# Swapping side chains on a nanobody against a DUF861 protein

The target is a DUF861 domain-containing protein from Eubacteriales: MGEKAMKKLICLSDVKGLHSENKKDVYIEEGTIITPAARDYVKLNNMVFVERKEECKMMDKLDVAGLSKEDLYKILKVLVDRGLLDVETKPYQAEKSGNGFKLVRGNTAKLEALFPDTNGDKVKYVELIHAEDSPMQSGYFTIDRSCFKTTTEIFETYYIVEGVLDIKVNGNKFRAYKGDVLSIPKGSEIECSSEGFVNIFYTCGDK

The starting nanobody, numbered sequentially along its chain: DVQLVESGGGLVQPGGSLRLSCAASESIRNLPSVAWYRQGPGEQRELVAVIVNRFGPRYADSVKGRFTISRDNAKNMVYLLMSNLRPEDTAVYYCNRRNKNPWGQGTQVTVSS

This is the structural model for those sequences.
Amino acid sequence: MGEKAMKKLICLSDVKGLHSENKKDVYIEEGTIITPAARDYVKLNNMVFVERKEECKMMDKLDVAGLSKEDLYKILKVLVDRGLLDVETKPYQAEKSGNGFKLVRGNTAKLEALFPDTNGDKVKYVELIHAEDSPMQSGYFTIDRSCFKTTTEIFETYYIVEGVLDIKVNGNKFRAYKGDVLSIPKGSEIECSSEGFVNIFYTCGDK
Amino acid sequence: DVQLVESGGGLVQPGGSLRLSCAASESIRNLPSVAWYRQGPGEQRELVAVIVNRFGPRYADSVKGRFTISRDNAKNMVYLLMSNLRPEDTAVYYCNRRNKNPWGQGTQVTVSS
Repeated sequence: MGEKAMKKLICLSDVKGLHSENKKDVYIEEGTIITPAARDYVKLNNMVFVERKEECKMMDKLDVAGLSKEDLYKILKVLVDRGLLDVETKPYQAEKSGNGFKLVRGNTAKLEALFPDTNGDKVKYVELIHAEDSPMQSGYFTIDRSCFKTTTEIFETYYIVEGVLDIKVNGNKFRAYKGDVLSIPKGSEIECSSEGFVNIFYTCGDK
Repeated sequence: DVQLVESGGGLVQPGGSLRLSCAASESIRNLPSVAWYRQGPGEQRELVAVIVNRFGPRYADSVKGRFTISRDNAKNMVYLLMSNLRPEDTAVYYCNRRNKNPWGQGTQVTVSS
């Protein structure tokens, strides 16, 4: 049911009427004048003013408020499972602006195992800034009493966020600690390991 | 919404070799990882090999030393070179973004004498 806030002025009697009908939403339009008494009454009675646009008129005719969060999740899951809706969630939350700025909320990042079968390889990673975002990609990886071995295809810089990294570079052994920075040229044969846990921020880019 | 299309399967004798191809509809540089899975008759789909953009390849123990995954960024291709094939390698092979919808049709590999 589309309740229109057609009035340019909302008085105490208007909000009292809504409250007596057990309605907590007071719909208003841009430019509506609300008397101090009405504003105080809404505040004291846990009611809220809701600015409604004409476009939302169709949504008022569709009763989606009767669906629980769980019901909506189930509907979306069924649609995705049937191929009717293709929704892909990223393993992090981010904010962007028009100039290509990107802020990733690091505490929302979900690292993936490098290989699910952990026959001694407990390395996880997440890429946060991708090639489509920047000429310099970046993310995190962690090593939990494990190792990995690779040859770098691109120049890489590591920053040790926490823990201790053991790294072998072209046969030479080094140990890096929290706060240390590593520069790893393209084509380096590296073996990264930790006797405990290490969290590493990496960045890399073409050439 | 990246599509990955598998090809290169076929019938091969034990001990033979095959190279599977995975063609991507977009740049594979933007994909953190690409993996090969296989599913034998009546079995669950299992991870065979994965190449993660900057960490290099990983393999299931059952194929280590026999299979090689590689990536050609310029051609937007991922390959699986299978050597010394055994009858137990018979399966439909899938290329995927680490167990994410949608899945391709796969490519059948049959190893029998």

Nothing here is measured in a lab: the structures and the outcome of each swap all come from a prediction model.

## What happens with asparagine in place of Pro32, phenylalanine in place of Arg58 and serine in place of Asn101?

The calculation disfavors this trio of nanobody swaps. In the starting design, Arg58 in CDR2 rests against the target's Leu114 and Phe115 and forms a salt bridge with its Asp121, while Pro32 (CDR1) and Asn101 (CDR3) make little contact. The variant has no reliable pose, so the cause is unclear. The starting design remains the template, the best so far.

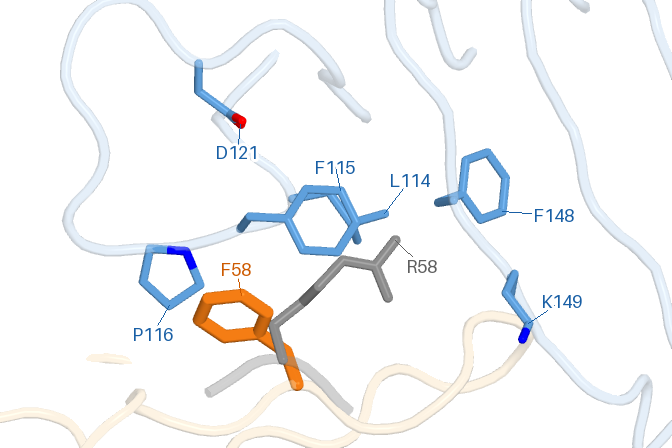
Phenylalanine (orange) in place of Arg58 (gray), with target residues including Leu114, Phe115 and Asp121 in blue. Dashes in these pictures mark polar contacts in a single prediction; a bond that most other predictions lack is treated as absent in the text.

## What does arginine in place of Asn53 do?

This swap is favored and becomes the template. The asparagine in CDR2 has no stable contact, whereas arginine reaches the target's Ile154. Its long hydrocarbon stem probably supplies packing that the shorter side chain cannot.

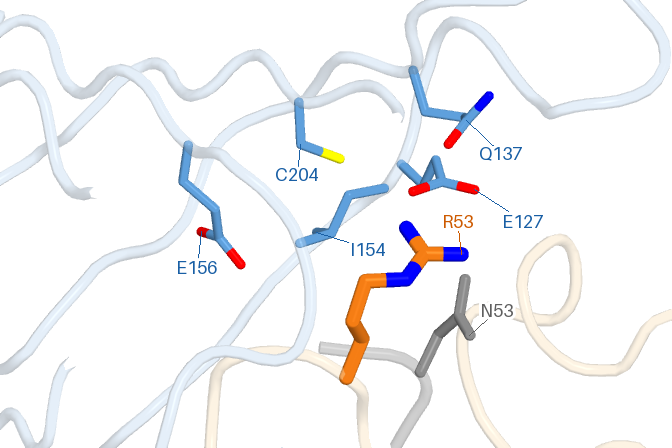
Arginine in place of Asn53, with the target's Glu127, Gln137 and Ile154.

## How about glutamine in place of Arg29, aspartate in place of Ser33 and proline in place of Arg54?

The calculation disfavors the set. In CDR1, position 29 loses its salt bridge to the target's Asp206, and position 33 still only grazes the target's Tyr125. In CDR2, Pro54 stays against the target's Glu156 and Tyr202 but gives up the salt bridge to Glu156 and the packing on Phe141. Any of these losses could contribute.

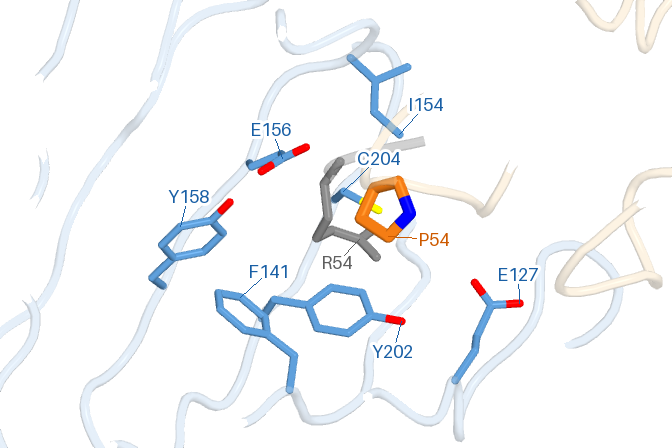
Proline in place of Arg54, with the target's Phe141, Glu156 and Tyr202.

## What comes of alanine in place of Arg29, asparagine in place of Arg53 and glycine in place of Arg98?

Together they are strongly disfavored, and no dependable pose emerges. In the template, Arg29 pairs with the target's Asp206 and Arg53 touches its Ile154. Arg98, in CDR3, pairs with the target's Glu112 and hydrogen-bonds to the backbone of Ala113 and Leu114. Removing so much positive charge opposite acidic residues may matter, but no one swap can be blamed.

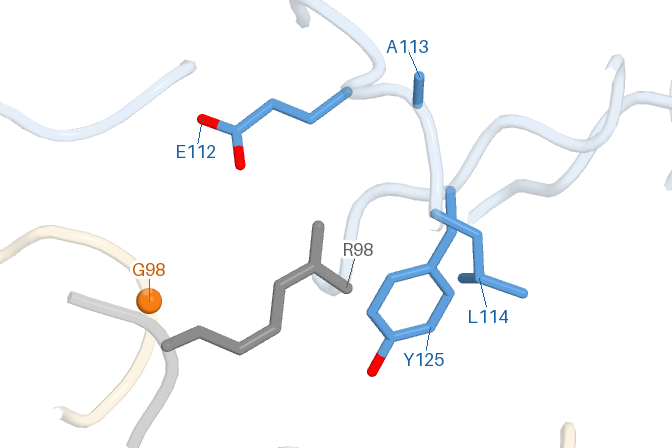
Glycine in place of Arg98, with the target's Glu112, Ala113 and Leu114.

## What is the effect of lysine in place of Gly56?

The calculation comes down heavily against it. This CDR2 glycine just brushes the target's Lys149 and Thr150, and with lysine the model cannot place the nanobody with confidence. The loop may need glycine's small size or unusual backbone freedom.

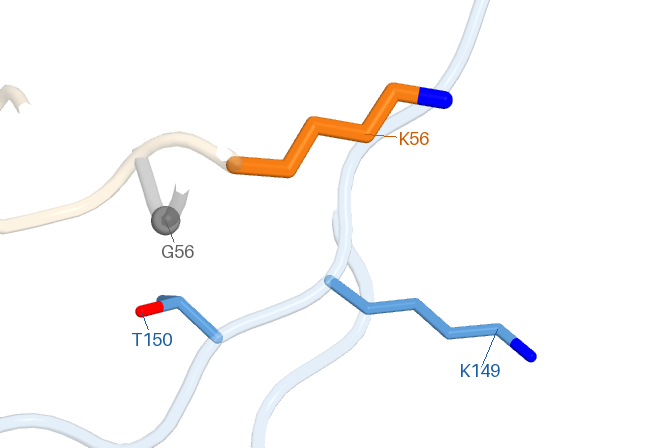
Lysine in place of Gly56, with the target's Lys149 and Thr150.

## And methionine in place of Asn30?

The calculation is indifferent, so the template stands. Methionine turns a glancing CDR1 contact with the target's Ala131 into real packing, but that small nonpolar patch apparently offers little.

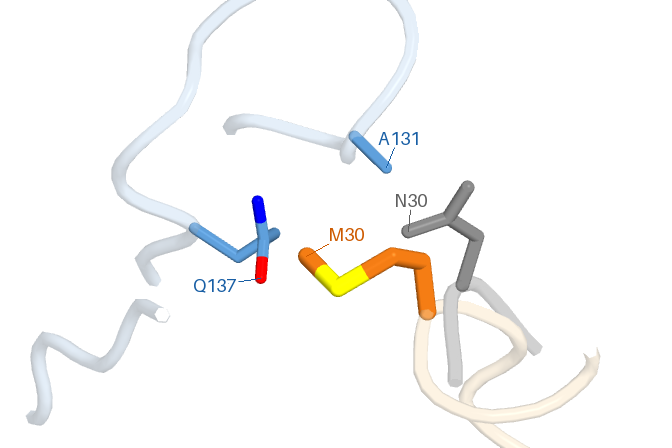
Methionine in place of Asn30, with the target's Ala131 and Gln137.

## How does histidine in place of Arg54 fare?

It is disfavored. Histidine trades the salt bridge with the target's Glu156 for a hydrogen bond, and packs against Tyr202 and Cys204 while losing Phe141. The nanobody's Arg58 also stops packing against the target's Asp121. A polar ring may be a poor match for this partly aromatic pocket.

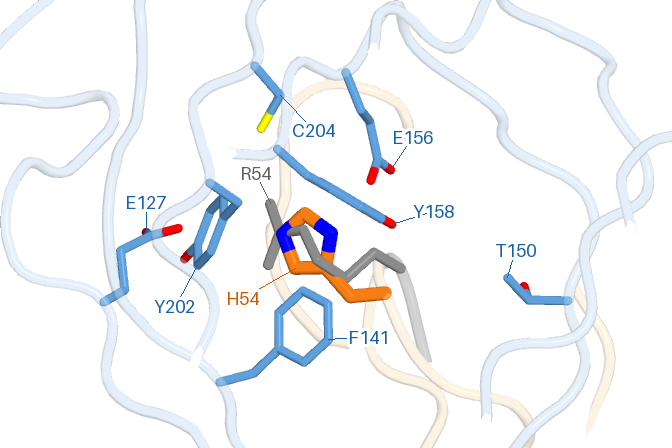
Histidine in place of Arg54, with the target's Phe141, Glu156, Tyr202 and Cys204.

## What follows from leucine in place of Arg53, isoleucine in place of Arg54 and serine in place of Arg98?

The calculation rates this about level with the template, which stays. Leu53 keeps the contact with the target's Ile154, and Ile54 still lies against its Phe141, Glu156 and Tyr202, without the salt bridge. Ser98 makes none of the arginine's contacts. Gains and losses may be cancelling, but the result hints that position 54 can do without a charge.

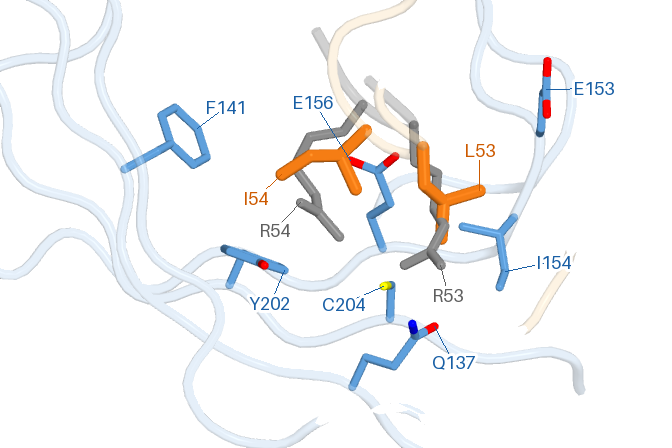
Isoleucine in place of Arg54 and leucine in place of Arg53, with the target's Phe141, Ile154, Glu156 and Tyr202.

## What about tyrosine in place of Arg53, serine in place of Arg54 and tyrosine in place of Arg58?

This combination is disfavored by the calculation, and the nanobody shifts on the target. Tyr53 adds a hydrogen bond to the target's Gln137, but little Ser54 retains only Tyr202 from its pocket. Tyr58 leaves the target's Leu114 and Asp121, lying against Phe115 and Thr118 and bonding to the Pro116 backbone. The new hydrogen bonds seem not to repay the lost contacts.

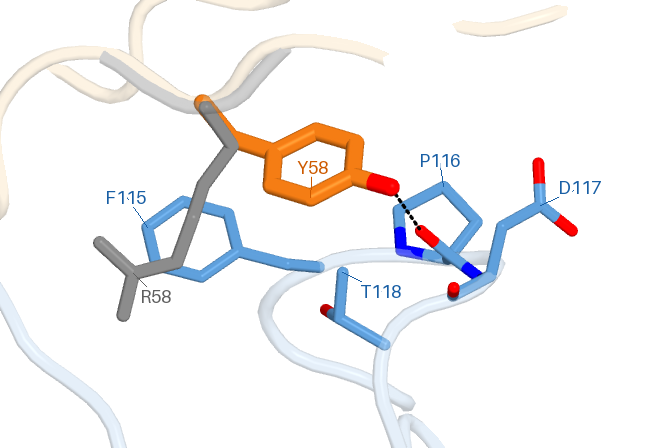
Tyrosine in place of Arg58, with the target's Phe115, Pro116 and Thr118 and the old binder laid onto the new pose.

## What happens with valine in place of Arg54, leucine in place of Phe55 and lysine in place of Arg98?

The calculation strongly favors them, and all three enter the template. Val54 packs against the target's Glu156 and Tyr202 with no salt bridge. Leu55, also in CDR2, occupies the phenylalanine's hydrophobic site among the target's Leu114, Tyr125, Phe141 and Phe148, losing only Val123. Lys98 keeps the backbone hydrogen bonds but not the pairing with the target's Glu112.

The contacts alone do not explain the gain. Compact aliphatic side chains may seat the loop more comfortably, though this trial cannot divide the credit.

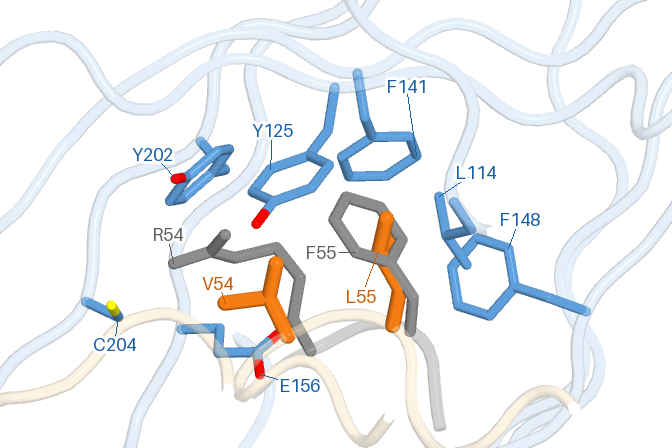
Leucine in place of Phe55 and valine in place of Arg54, with the target's Leu114, Tyr125, Phe141, Phe148 and Tyr202 and the old binder laid onto the new pose.

## What does tyrosine in place of Asn30 do?

The swap is disfavored. Tyrosine keeps the contact with the target's Ala131 and adds a hydrogen bond to Asp206. Elsewhere, though, the nanobody's Ser33, Arg53 and Leu55 lose contacts with the target's Tyr125, Ile154 and Leu114, respectively. Since methionine is tolerated here, the rigid ring may be what disturbs the fit.

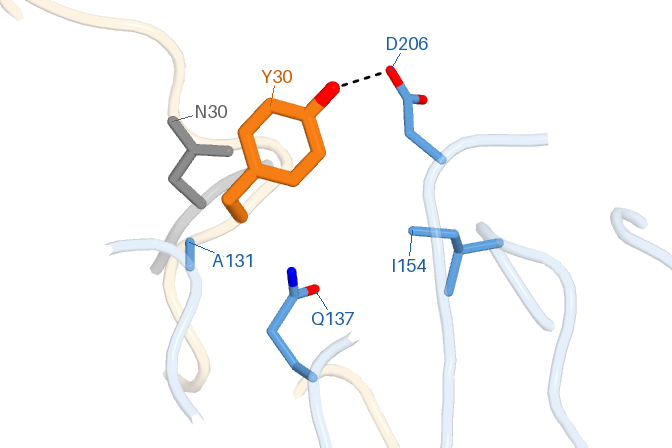
Tyrosine in place of Asn30, with the target's Ala131 and Asp206.

## How about tyrosine in place of Ser33, arginine in place of Val50 and arginine in place of Asn101?

The calculation prefers the template. Tyr33 packs against the target's Tyr125, where serine made a hydrogen bond. Arg50, in CDR2, exchanges valine's packing on the target's Phe115 for a bond to the Leu114 backbone. Arg101 only skims the target's Val80, much as asparagine skimmed Asp86. The nanobody's Pro32 and Lys98 each lose a contact too, perhaps because of the added bulk.

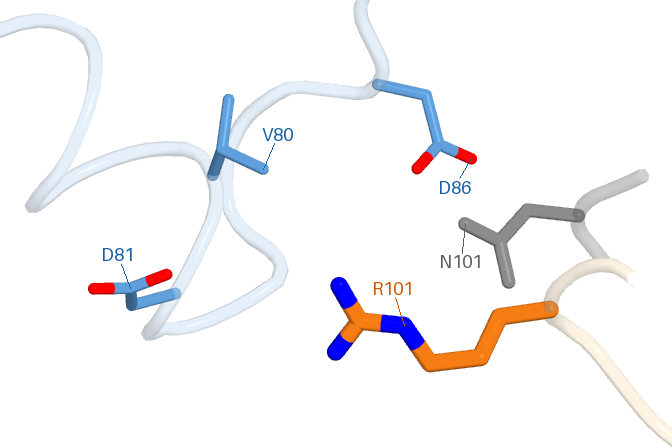
Arginine in place of Asn101, with the target's Val80, Asp81 and Asp86.

## What comes of histidine in place of Arg29, phenylalanine in place of Gly56 and isoleucine in place of Tyr59?

These swaps are strongly disfavored, and the pose moves. His29 gives up the salt bridge with the target's Asp206 and bonds to Gln137. Phe56 packs against the target's Val123 and Phe148, while the neighboring Leu55 loses the target's Leu114. Position 59 in CDR2 remains marginal. Given the earlier lysine result, replacing the glycine is a plausible cause, though it is not isolated here.

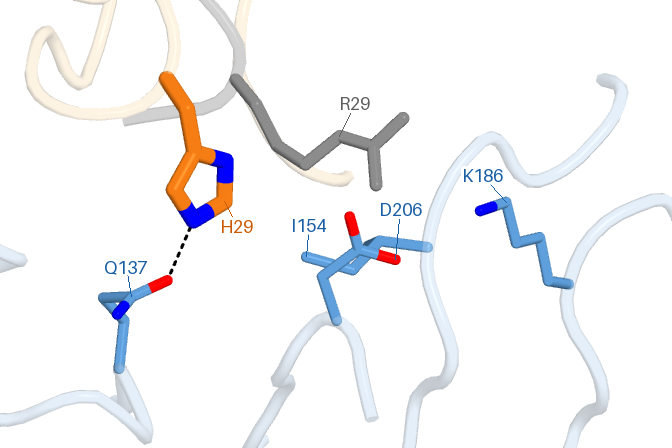
Histidine in place of Arg29, with the target's Gln137, Lys186 and Asp206.

## What is the effect of glutamine in place of Arg58?

Glutamine is favored by the calculation and joins the template. It still packs against the target's Leu114 and Phe115, drops the salt bridge to Asp121, and hydrogen-bonds to the backbone of Lys149 instead of Cys147. As the pose shifts, the nanobody's Arg53 comes against the target's Gln137, and Lys98 takes over from Ser33 in bonding to the target's Tyr125. A shorter, neutral side chain seems to allow a better overall seating.

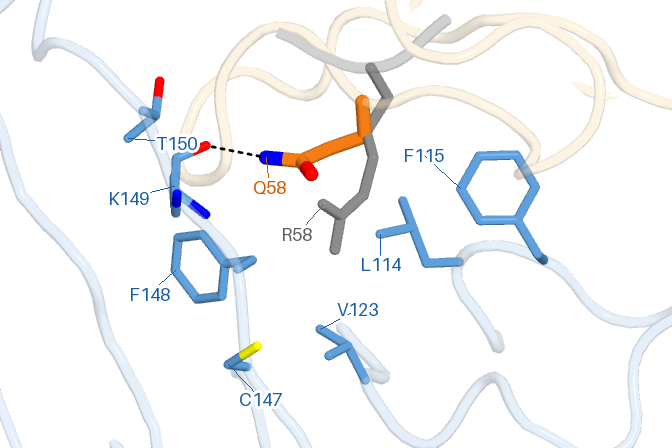
Glutamine in place of Arg58, with the target's Leu114, Phe115, Cys147 and Lys149.

## And tryptophan in place of Tyr59?

The calculation shows no real preference, and tyrosine stays. Either ring only grazes the target's Phe115, so the larger one apparently finds nothing more to cover.

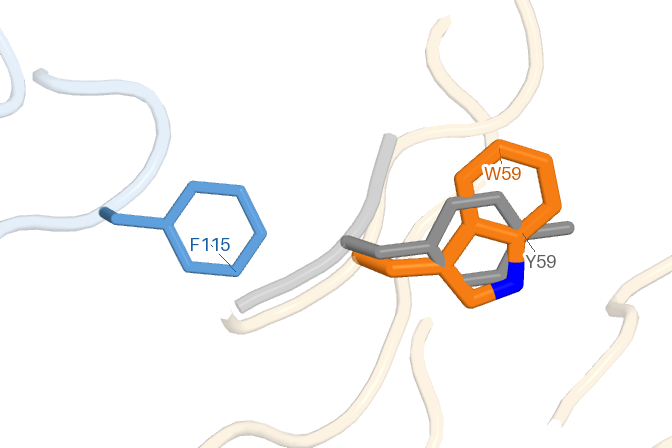
Tryptophan in place of Tyr59, with the target's Phe115.

## How does lysine in place of Arg53 fare?

Lysine is disfavored. It preserves the salt bridge that arginine now makes with the target's Glu127, hydrogen-bonds to Gln137 and touches Ile154. However, the pose shifts and the nanobody's Gln58 loses its bond to the target's Lys149 backbone. Charge alone appears insufficient, and arginine's broad, flat tip may hold the loop in a better position.

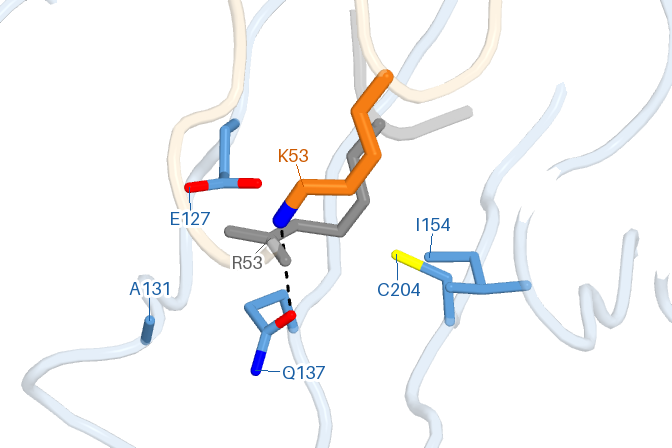
Lysine in place of Arg53, with the target's Glu127, Gln137 and Ile154.

## What does arginine in place of Val54 do?

Restoring the original residue is strongly disfavored by the calculation. Valine here sits against the target's Phe141 and Tyr202, while arginine touches Tyr202 and Cys204 and does not recover its salt bridge to Glu156. The nanobody's Pro32 and Gln58 also lose contacts. This single swap shows that valine matters in this template, probably because a compact hydrophobic group suits the aromatic pocket.

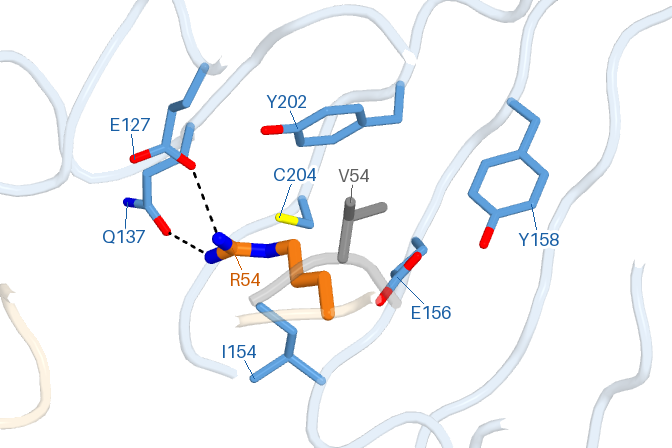
Arginine in place of Val54, with the target's Glu156, Tyr202 and Cys204.

## What about arginine in place of Ser33?

The calculation disfavors it. Like serine in this template, arginine hardly touches the target's Tyr125. Despite some new CDR2 contacts, the nanobody's Lys98 loses its links to the target's Glu112 and Ala113, and Gln58 loses its bond to the target's Lys149. The long side chain may unsettle its neighbors.

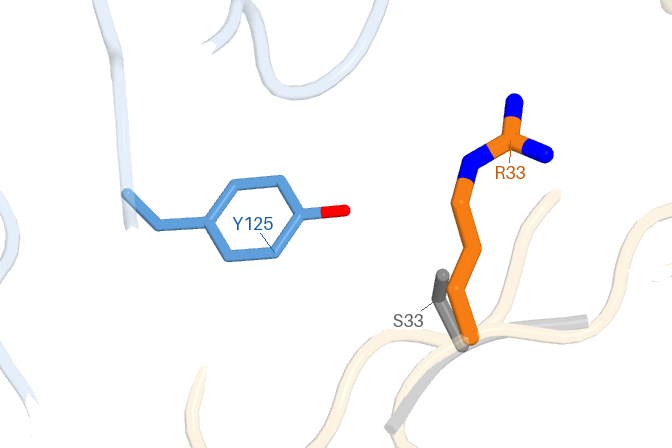
Arginine in place of Ser33, with the target's Tyr125.

## What this target wants from a binder

The best design carries Arg53, Val54, Leu55, Gln58 and Lys98. The calculation strongly favors it over the start and models its interface with confidence.

Its sequence: DVQLVESGGGLVQPGGSLRLSCAASESIRNLPSVAWYRQGPGEQRELVAVIVRVLGPQYADSVKGRFTISRDNAKNMVYLLMSNLRPEDTAVYYCNRKNKNPWGQGTQVTVSS

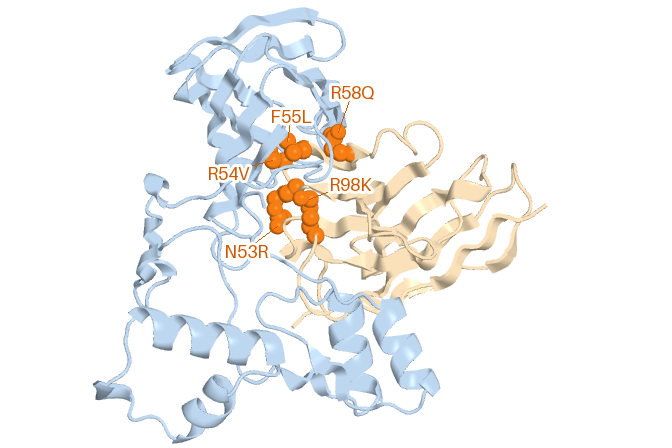
The final complex, with the target in pale blue, the nanobody in pale orange and the side chains that differ from the start as orange spheres.

The predictions favor an interface carried mainly by CDR2. At its center are compact hydrophobic side chains: valine at 54 against the target's Phe141 and Tyr202, and leucine at 55 among its Leu114, Tyr125, Phe141 and Phe148. The nanobody's Val52 and framework Leu47 add packing on the target's Tyr125 and Phe115, respectively.

Around that core, the predictions favor arginine at 53, paired with the target's Glu127, and neutral glutamine at 58, reaching its Lys149 backbone. The nanobody's Lys98 engages the target's Glu112, Ala113 and Tyr125, and framework Arg71 pairs with the target's Glu153. Leu55 and Lys98 arrive alongside Val54, so their individual benefit is unknown.

The predictions argue against replacing Gly56 with a large residue, putting arginine or histidine at 54, lysine at 53, arginine at 33 or tyrosine at 30. Methionine at 30 and tryptophan at 59 offer no predicted gain. Overall, they favor a well-seated CDR2 loop over extra bulk at its edges.